Interviewer: What is the target, and where is the site?

Designer: It is an IrrE N-terminal-like domain-containing protein. The site spans helices, strands and loops, and the binder is a nanobody.

Interviewer: The target sequence is: MTPETDEDYCMRGHRVPALEPELISDVAYRVCKIIGINKASFKKGKAEKLVSRLENHGIHLDVIEDDEWFDATRATVDPSKGMIYVPNKLYTELCRGKAEAVRIFLHEMGHIVLGHRPLLHFAEAQATLLEDSEWQADYFADAVMDLLKLPRSEAQMEFKF

The starting nanobody is: QVQLQESGGGLVQPGGSLRLSCAASGFTINDYLMSWVRQAPGEGREWVSFIFGGGDRGYYADSVKGRFTIARDNVKNTLYLLMDSLKSDDTAVYYCAKHEDPAPRPGDAYWGQGTQVTVSS

Here is the predicted structure of the unmutated complex.
């Protein structure tokens, strides 16, 4: 038996150990409690306090100039250093509390808190949705947004647990 | 003294695969942000992929995500770009770059000479 029920799953991110949705939701809850992240953290004018709390927990944010040589609308993350690189345009939207910017930021934070590192050795079975680092980070971001009752962009209205 | 030599380019048909190599000398590639950049005829340079110094995660432009894989071999001091499902739009000269700034931003970079990839039926 080689494929699972969805035989043509195409990985968006690197393959990581599978995480069940319930476990990712539990991580989202615990991270928000430990770091002190709540709905107010994403209100207009609160970004510097949020960044300060993240720094205290080893999650570092570096705001970089918009750059034509990679997708300047997207954050990137170096989980080995706990670093999130945020283009200046995206950071400005985050400071304004824009829903899509908040979700993008939470997605990258997900890579850090879920400990995403590529595994070099996996079972012979085909990779599954639950082993996709990008899916896990998306699920984490949406779990935090649901937990804190944050507004959603329309681009995210079809996300499924 | 810093040298980057790209190789592995060539002519392939659409849907084909290639592996580009970038042999580095004069520095340890694991210490730097390394990237692949391409330039199609008559166009500006387009950033393709990068990997952080000491990191294991590749980052990709949307145009190549899911098809290309960046990898580093620290023993051979060589950077790779594994290209699958090639399209005619991937036709370009591909350059390997060593970045002085550890962050993913523009700045001083040392470039190789490039290797031509042509995807044509």
């Amino acid at each position: 038996m080689t494929p699972e029920t969805d035989e043509d799953y195409c990985m968006r991110g690197h393959r990581v150990p599978a995480l069940e949705p319930e476990l990712i939701s539990d991580v989202a809850y615990r991270v928000c409690k430990i770091i002190g992240i709540n709905k107010a953290s994403f209100k207009k004018g609160k970004a510097e306090k949020l960044v300060s709390r993240l720094e205290n927990h080893g999650i570092h944010l570096d705001v970089i100039e918009d750059d034509e040589w990679f997708d300047a609308t997207r954050a990137t993350v170096d989980p080995s250093k706990g670093m999130i690189y945020v283009p200046n345009k995206l950071y400005t939207e985050l400071c304004r509390g824009k829903a899509e910017a908040v979700r993008i930021f939470l997605h990258e934070m997900g890579h850090i808190v879920l400990g995403h590192r590529p595994l070099l050795h996996f079972a012979e079975a085909q990779a599954t949705l639950l082993e996709d680092s990008e899916w896990q980070a998306d699920y984490f971001a949406d779990a935090v947004m649901d937990l804190l009752k944050l507004p959603r962009s329309e681009a995210q209205m079809e996300f499924k647990f | 003294q810093v040298q980057l030599q790209e190789s592995g380019g060539g002519l392939v048909q659409p849907g084909g695969s290639l592996r580009l190599s970038c042999a580095a000398s004069g520095f340890t590639i694991n210490d730097y942000l390394m990237s692949w950049v391409r330039q199609a005829p008559g166009e500006g340079r387009e950033w393709v992929s990068f990997i952080f110094g000491g990191g294991d995660r590749g980052y990709y432009a949307d145009s190549v995500k899911g098809r290309f894989t960046i990898a580093r071999d620290n023993v051979k001091n060589t950077l790779y770009l594994l290209m699958d499902s090639l399209k005619s739009d991937d036709t370009a000269v591909y350059y390997c770059a060593k970045h002085e700034d550890p962050a993913p931003r523009p700045g001083d970079a040392y470039w190789g000479q490039g290797t031509q990839v042509t995807v044509s039926s």

Designer: All structures and binding changes here are computed, and none is confirmed by measurement. Numbering is sequential along each chain, with no antibody scheme. Each variant is compared with the reference, the best design so far.

Interviewer: After R105->Y in the binder's CDR3, is binding tighter or weaker?

Designer: The starting design has no reliable pose, so the arginine's contacts are unknown. Predicted binding is weaker. The variant cannot be placed reliably either, which leaves the cause open.

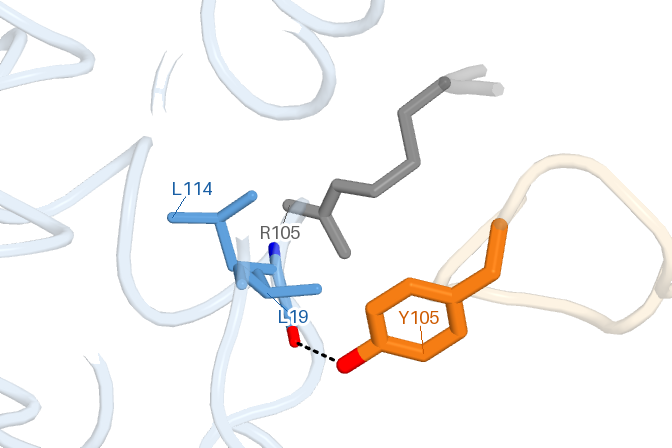
R105->Y near target L19 and L114, with the old binder overlaid on the new pose, the old side chain gray, the new one orange and target residues blue. Here and below, any dashes link polar atoms that lie close in one sampled model; the text counts only contacts that most of the models share.

Interviewer: Good or bad for binding: R57->F + A103->E, in CDR2 and CDR3?

Designer: Bad, by prediction. With no trustworthy pose before or after, neither mutation can be singled out.

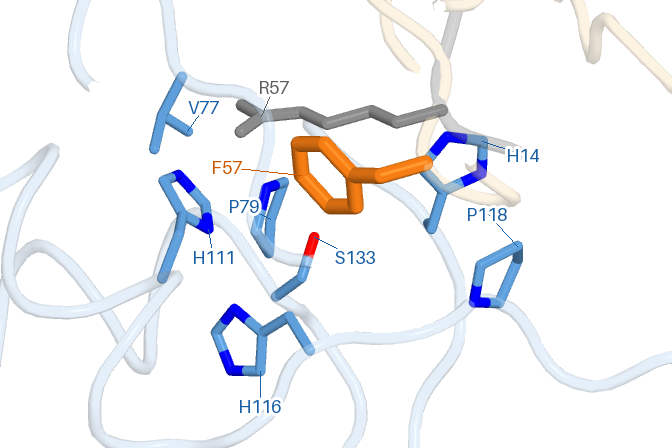
R57->F near target H14, P79, H111 and P118.

Interviewer: Is G53->L + R105->K, in the same two loops, predicted to improve on the reference?

Designer: No, it is a step backward. It adds bulk at 53 and keeps the charge at 105, but the placement is too uncertain to explain the loss.

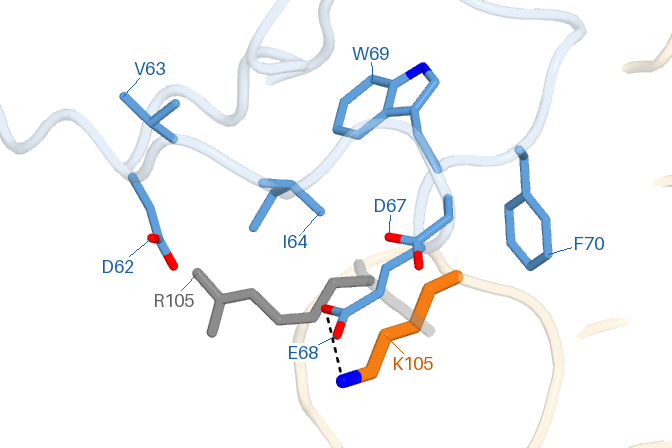
R105->K near target D62, I64 and E68.

Interviewer: Should D56->I + R105->S, removing a charge from each loop, go into affinity maturation?

Designer: No, it is expected to undermine binding. There are still no dependable contacts to interpret, and the starting design remains the reference.

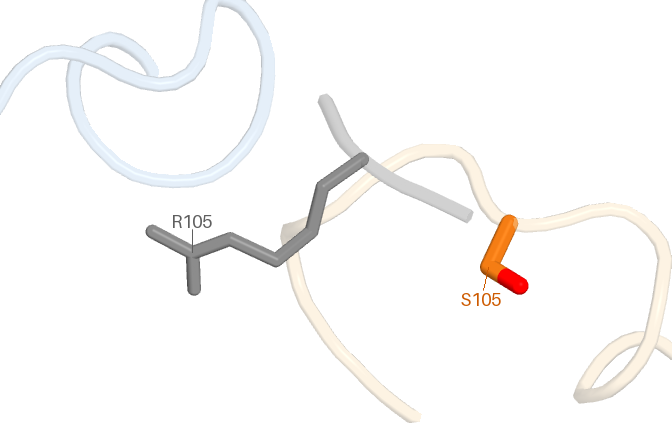
R105->S, with the old binder overlaid on the new pose and no target residue close enough to draw.

Interviewer: Tell me whether P106->K in CDR3 affects binding.

Designer: The proline's contacts are unknown. Predicted binding improves, and this becomes the reference. A credible pose emerges, with K106 forming a salt bridge to target D71, resting against E68 and F70, and making a backbone hydrogen bond with E68. Lysine probably suits this acidic patch, and it also supplies the backbone NH that proline lacks.

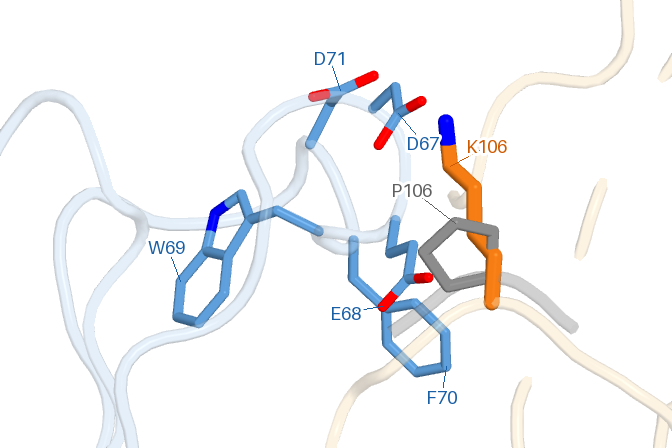
P106->K near target E68, F70 and D71.

Interviewer: D56 in CDR2 lies against target P118. After D56->T, does the binder hold more or less tightly?

Designer: Less tightly, the prediction suggests. Threonine still touches P118, so the contacts do not explain the loss.

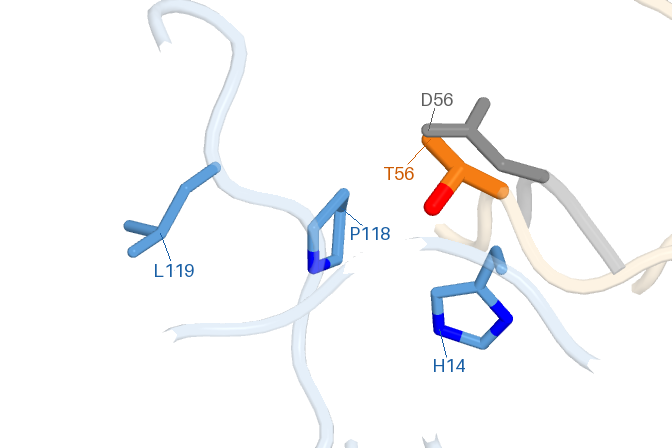
D56->T near target H14, P118 and L119.

Interviewer: Is P104->V in CDR3 good or bad for binding?

Designer: P104 nestles among target I64, W69, F70 and Y85, with a backbone hydrogen bond to F70. The mutation is predicted to be very bad, and the pose becomes uncertain. Valine is also hydrophobic, so proline's ring shape and backbone restraint probably matter.

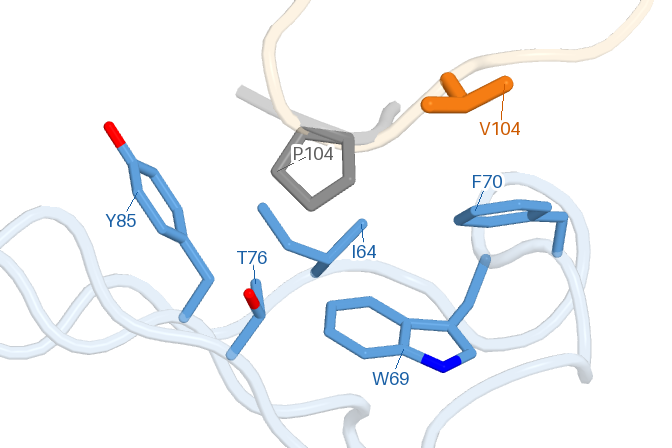
P104->V near target I64, W69, F70 and Y85.

Interviewer: F52 in CDR2 contacts target T76, V77, D78 and Y85. Is F52->L an improvement?

Designer: No, it is a predicted step backward. Leucine keeps only the D78 contact, suggesting that the broad aromatic ring covers these strand residues better.

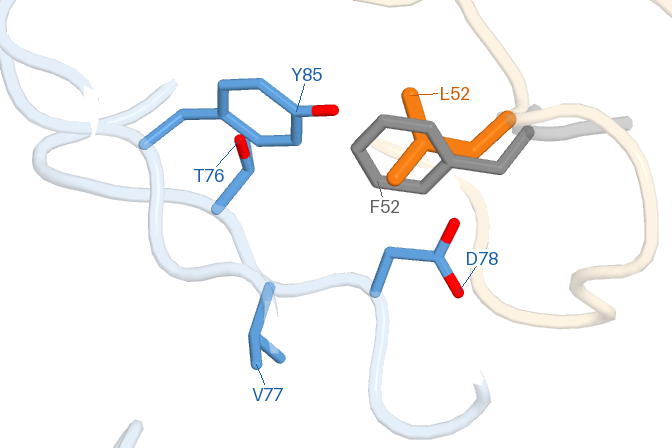
F52->L near target T76, V77, D78 and Y85.

Interviewer: Next to that phenylalanine, G53 just grazes target K81. Should F52->N + G53->Y be carried forward?

Designer: No, computed binding falls sharply and no clear pose remains. Losing the ring at 52 or crowding position 53 could each be responsible.

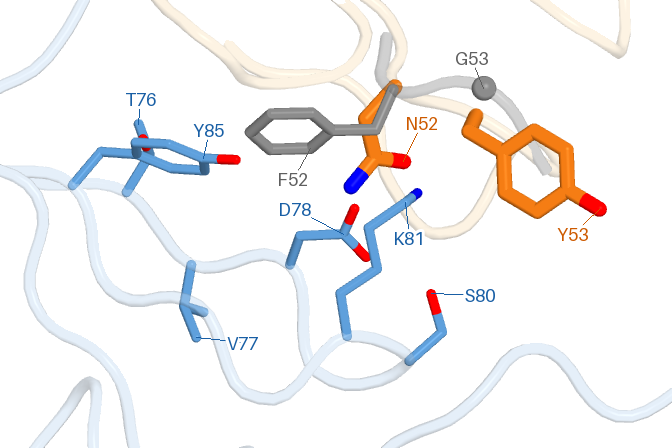
F52->N + G53->Y overlaid on the earlier pose, near target D78, K81 and Y85.

Interviewer: K106 pairs with target D71 and touches E68 and F70. Does K106->R affect binding?

Designer: Not appreciably in the prediction, so lysine stays. Arginine keeps those contacts and adds hydrogen bonds to the target backbone at D67 and W69. The shared positive charge may be what counts.

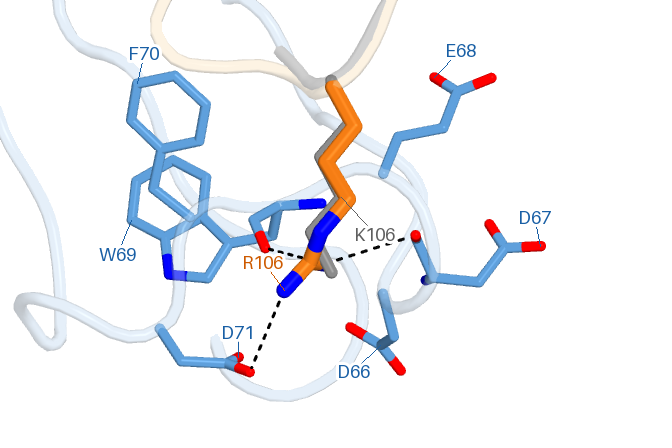
K106->R near target D67, E68, W69 and D71.

Interviewer: G55 in CDR2 has no steady target contact. Is binding tighter or weaker after G55->S?

Designer: Tighter, as modelled, and S55 joins K106 in the reference. Serine only brushes target P118, which hardly explains the gain. It might steady the loop, being less flexible than glycine.

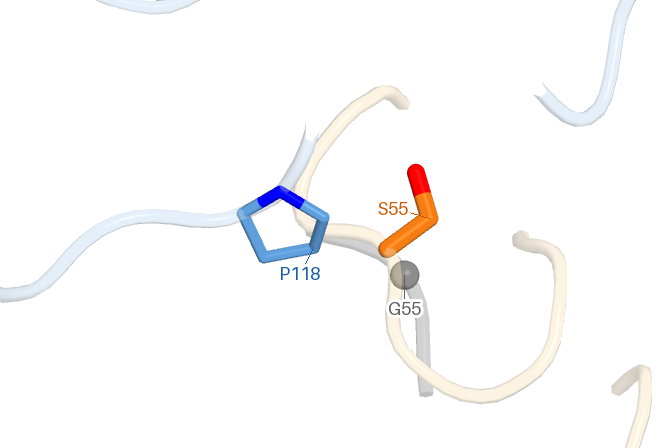
G55->S near target P118.

Interviewer: Good or bad for binding: F52->W + R105->G?

Designer: F52 lies against target T76, D78 and Y85, while R105 forms a salt bridge with target D62 and touches I64 and E68. The predicted result is very bad, with no dependable pose. Tryptophan may be too large, and glycine cannot make the salt bridge, but their effects cannot be separated.

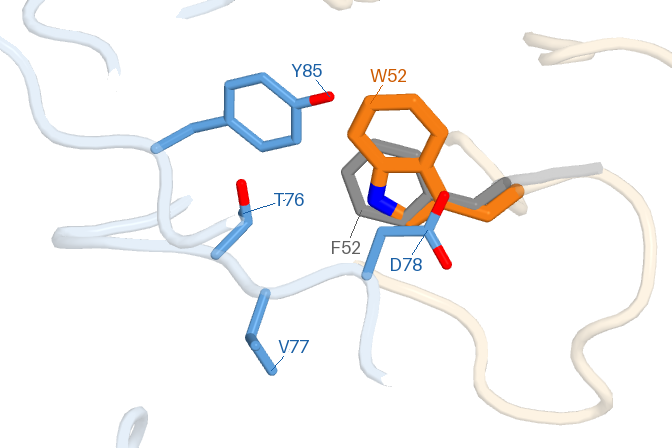
F52->W overlaid on the earlier pose, near target T76, D78 and Y85.

Interviewer: Does R57->W + Y59->P, both in CDR2, improve on the reference?

Designer: R57 touches and hydrogen-bonds to target H111 and forms a salt bridge with E134. Y59 contacts target T73 and T76 and hydrogen-bonds to the V77 backbone. The prediction is a large improvement, and both mutations enter the reference.

W57 sits among target H14, V16, P79, H111, H116, R117, P118 and S133, while P59 keeps only the T73 contact. A pocket rich in histidines and prolines plausibly suits a large, flat ring, though this pair alone cannot assign credit.

Elsewhere, binder S55 gains a hydrogen bond to target D78, framework W47 meets target A72, and framework G66 makes a backbone hydrogen bond with target M11. Binder F52 and K106 lose their contacts with target T76 and F70, respectively.

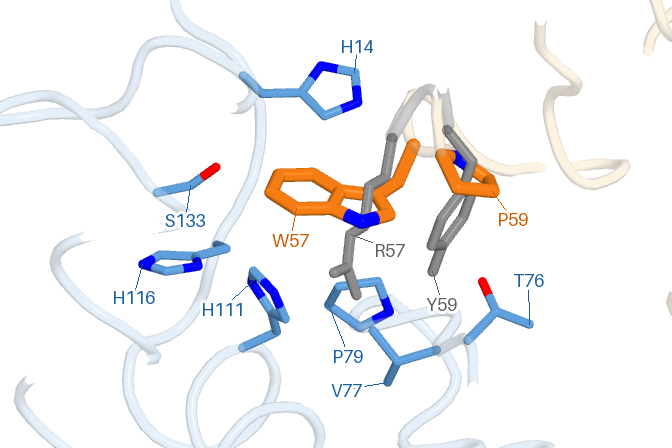
R57->W + Y59->P near target H14, T76, P79 and H111, with the old binder overlaid on the new pose.

Interviewer: Should W57->R, restoring arginine at that pocket while keeping P59, go forward?

Designer: No, it is expected to undermine binding severely. Arginine touches only target H14, and the hydrogen bonds from binder S55, G58 and G66 disappear. This isolates tryptophan as important when P59 is present, probably because it fills the pocket and supports neighboring contacts.

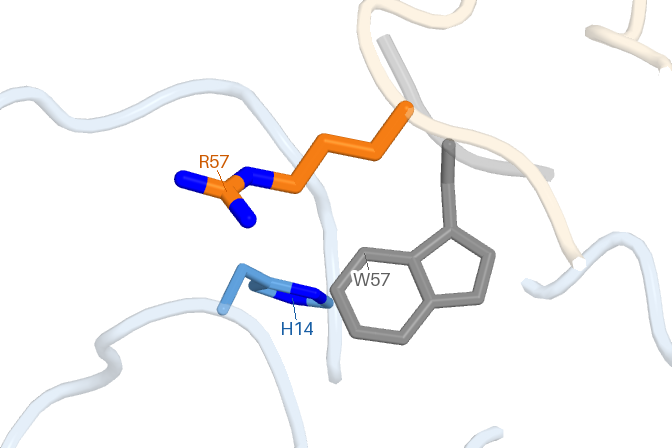
W57->R near target H14, with the old binder overlaid on the new pose.

Interviewer: S55 now hydrogen-bonds to target D78. Tell me whether S55->Y affects binding.

Designer: It does: predicted binding weakens. Tyrosine reaches target P79, S80, R117 and P118 and hydrogen-bonds to the H116 backbone. However, the D78 bond goes, as do those from binder G53 to target K81 and binder G66 to target M11. The bulky ring may shift the binder at a cost its new contacts cannot repay.

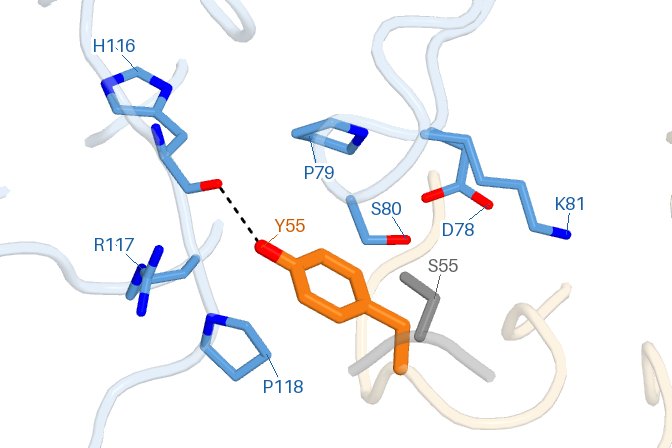
S55->Y near target D78, P79, H116 and P118.

Interviewer: Back at the tryptophan's pocket, does W57->T make binding tighter or weaker?

Designer: Much weaker, by prediction. Threonine hydrogen-bonds to target H14 and touches P79 and P118, but seems too small to fill the space. Binder P59 and P104 also lose contact with target T73 and T76, respectively. Since the long arginine fares badly too, a broad ring probably matters more than reach.

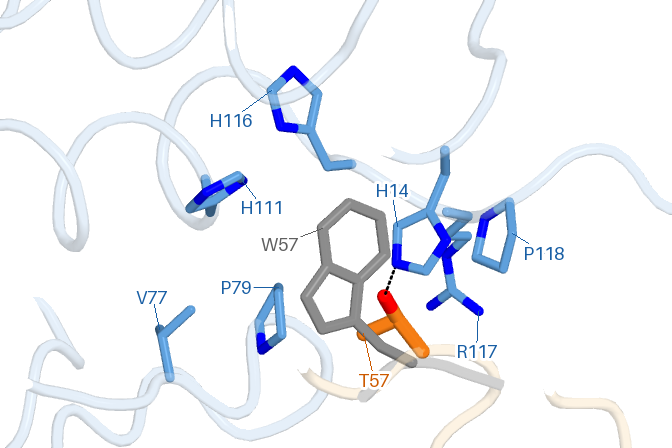
W57->T near target H14, P79, H111 and P118.

Interviewer: In CDR2, G54 skims target S80 and K81, and the G58 backbone hydrogen-bonds to target H14. Good or bad: G54->H + G58->A?

Designer: Neither, as computed, so the reference stands. H54 remains at the margin and A58 keeps the backbone bond, which may explain the tolerance. Contacts elsewhere are both gained and lost.

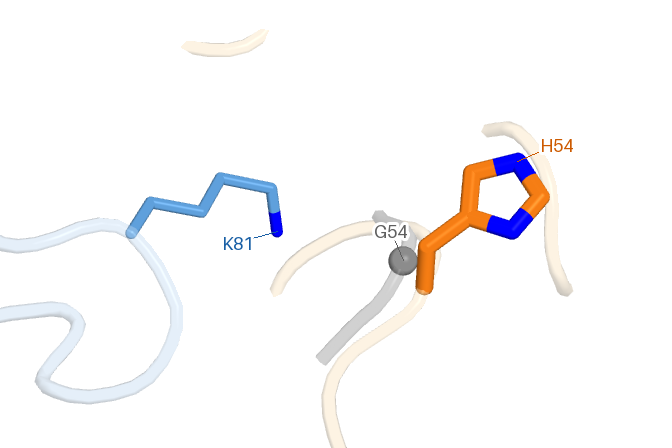
G54->H near target K81.

Interviewer: P104 now touches target I64, W69, F70, T76 and Y85. Is P104->L an improvement?

Designer: No, it is a large predicted step backward. Leucine retains W69, F70 and T76 but loses I64, Y85 and the backbone hydrogen bond with F70. Binder A103 also parts from target Y85. As with valine, hydrophobicity apparently cannot replace proline's geometry.

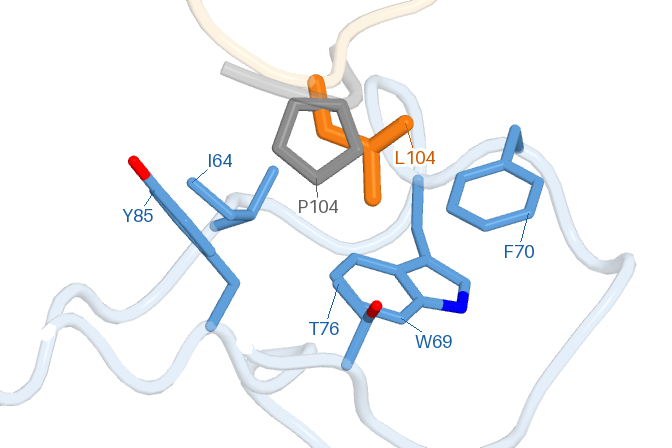
P104->L near target I64, W69, F70 and Y85.

Interviewer: Which design comes out best overall?

Designer: The one carrying G55->S + R57->W + Y59->P + P106->K. It is predicted to bind far better than the start, with a confidently modelled interface. Its sequence is: QVQLQESGGGLVQPGGSLRLSCAASGFTINDYLMSWVRQAPGEGREWVSFIFGGSDWGPYADSVKGRFTIARDNVKNTLYLLMDSLKSDDTAVYYCAKHEDPAPRKGDAYWGQGTQVTVSS

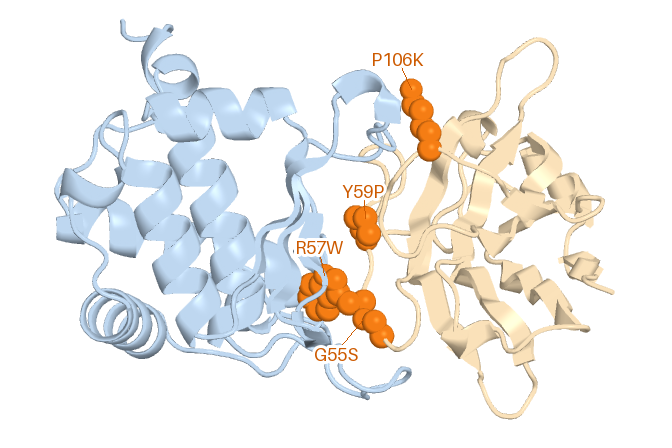
The final complex, with the target pale blue, the binder pale orange and side chains that differ from the start as orange spheres.

Interviewer: What does this target want from a binder?

Designer: In CDR2, the predictions favor tryptophan at 57 for the target's histidine- and proline-lined pocket, phenylalanine at 52 against its strands, and a small hydrogen-bonding serine at 55 beside target D78. Aspartate is preferred to threonine at 56, while the separate contribution of P59 is unknown.

In CDR3, they favor proline at 104 against the target's hydrophobic cluster, followed by positive charges: arginine at 105 for target D62 and E68, and lysine or arginine at 106 for target D71.

They argue against replacing W57 or P104, shrinking F52, or putting a bulky ring at 55. Every variant that replaces R105 also fares worse, though most carry a second mutation. Extra contacts alone do not ensure better predicted binding, especially when they displace existing hydrogen bonds.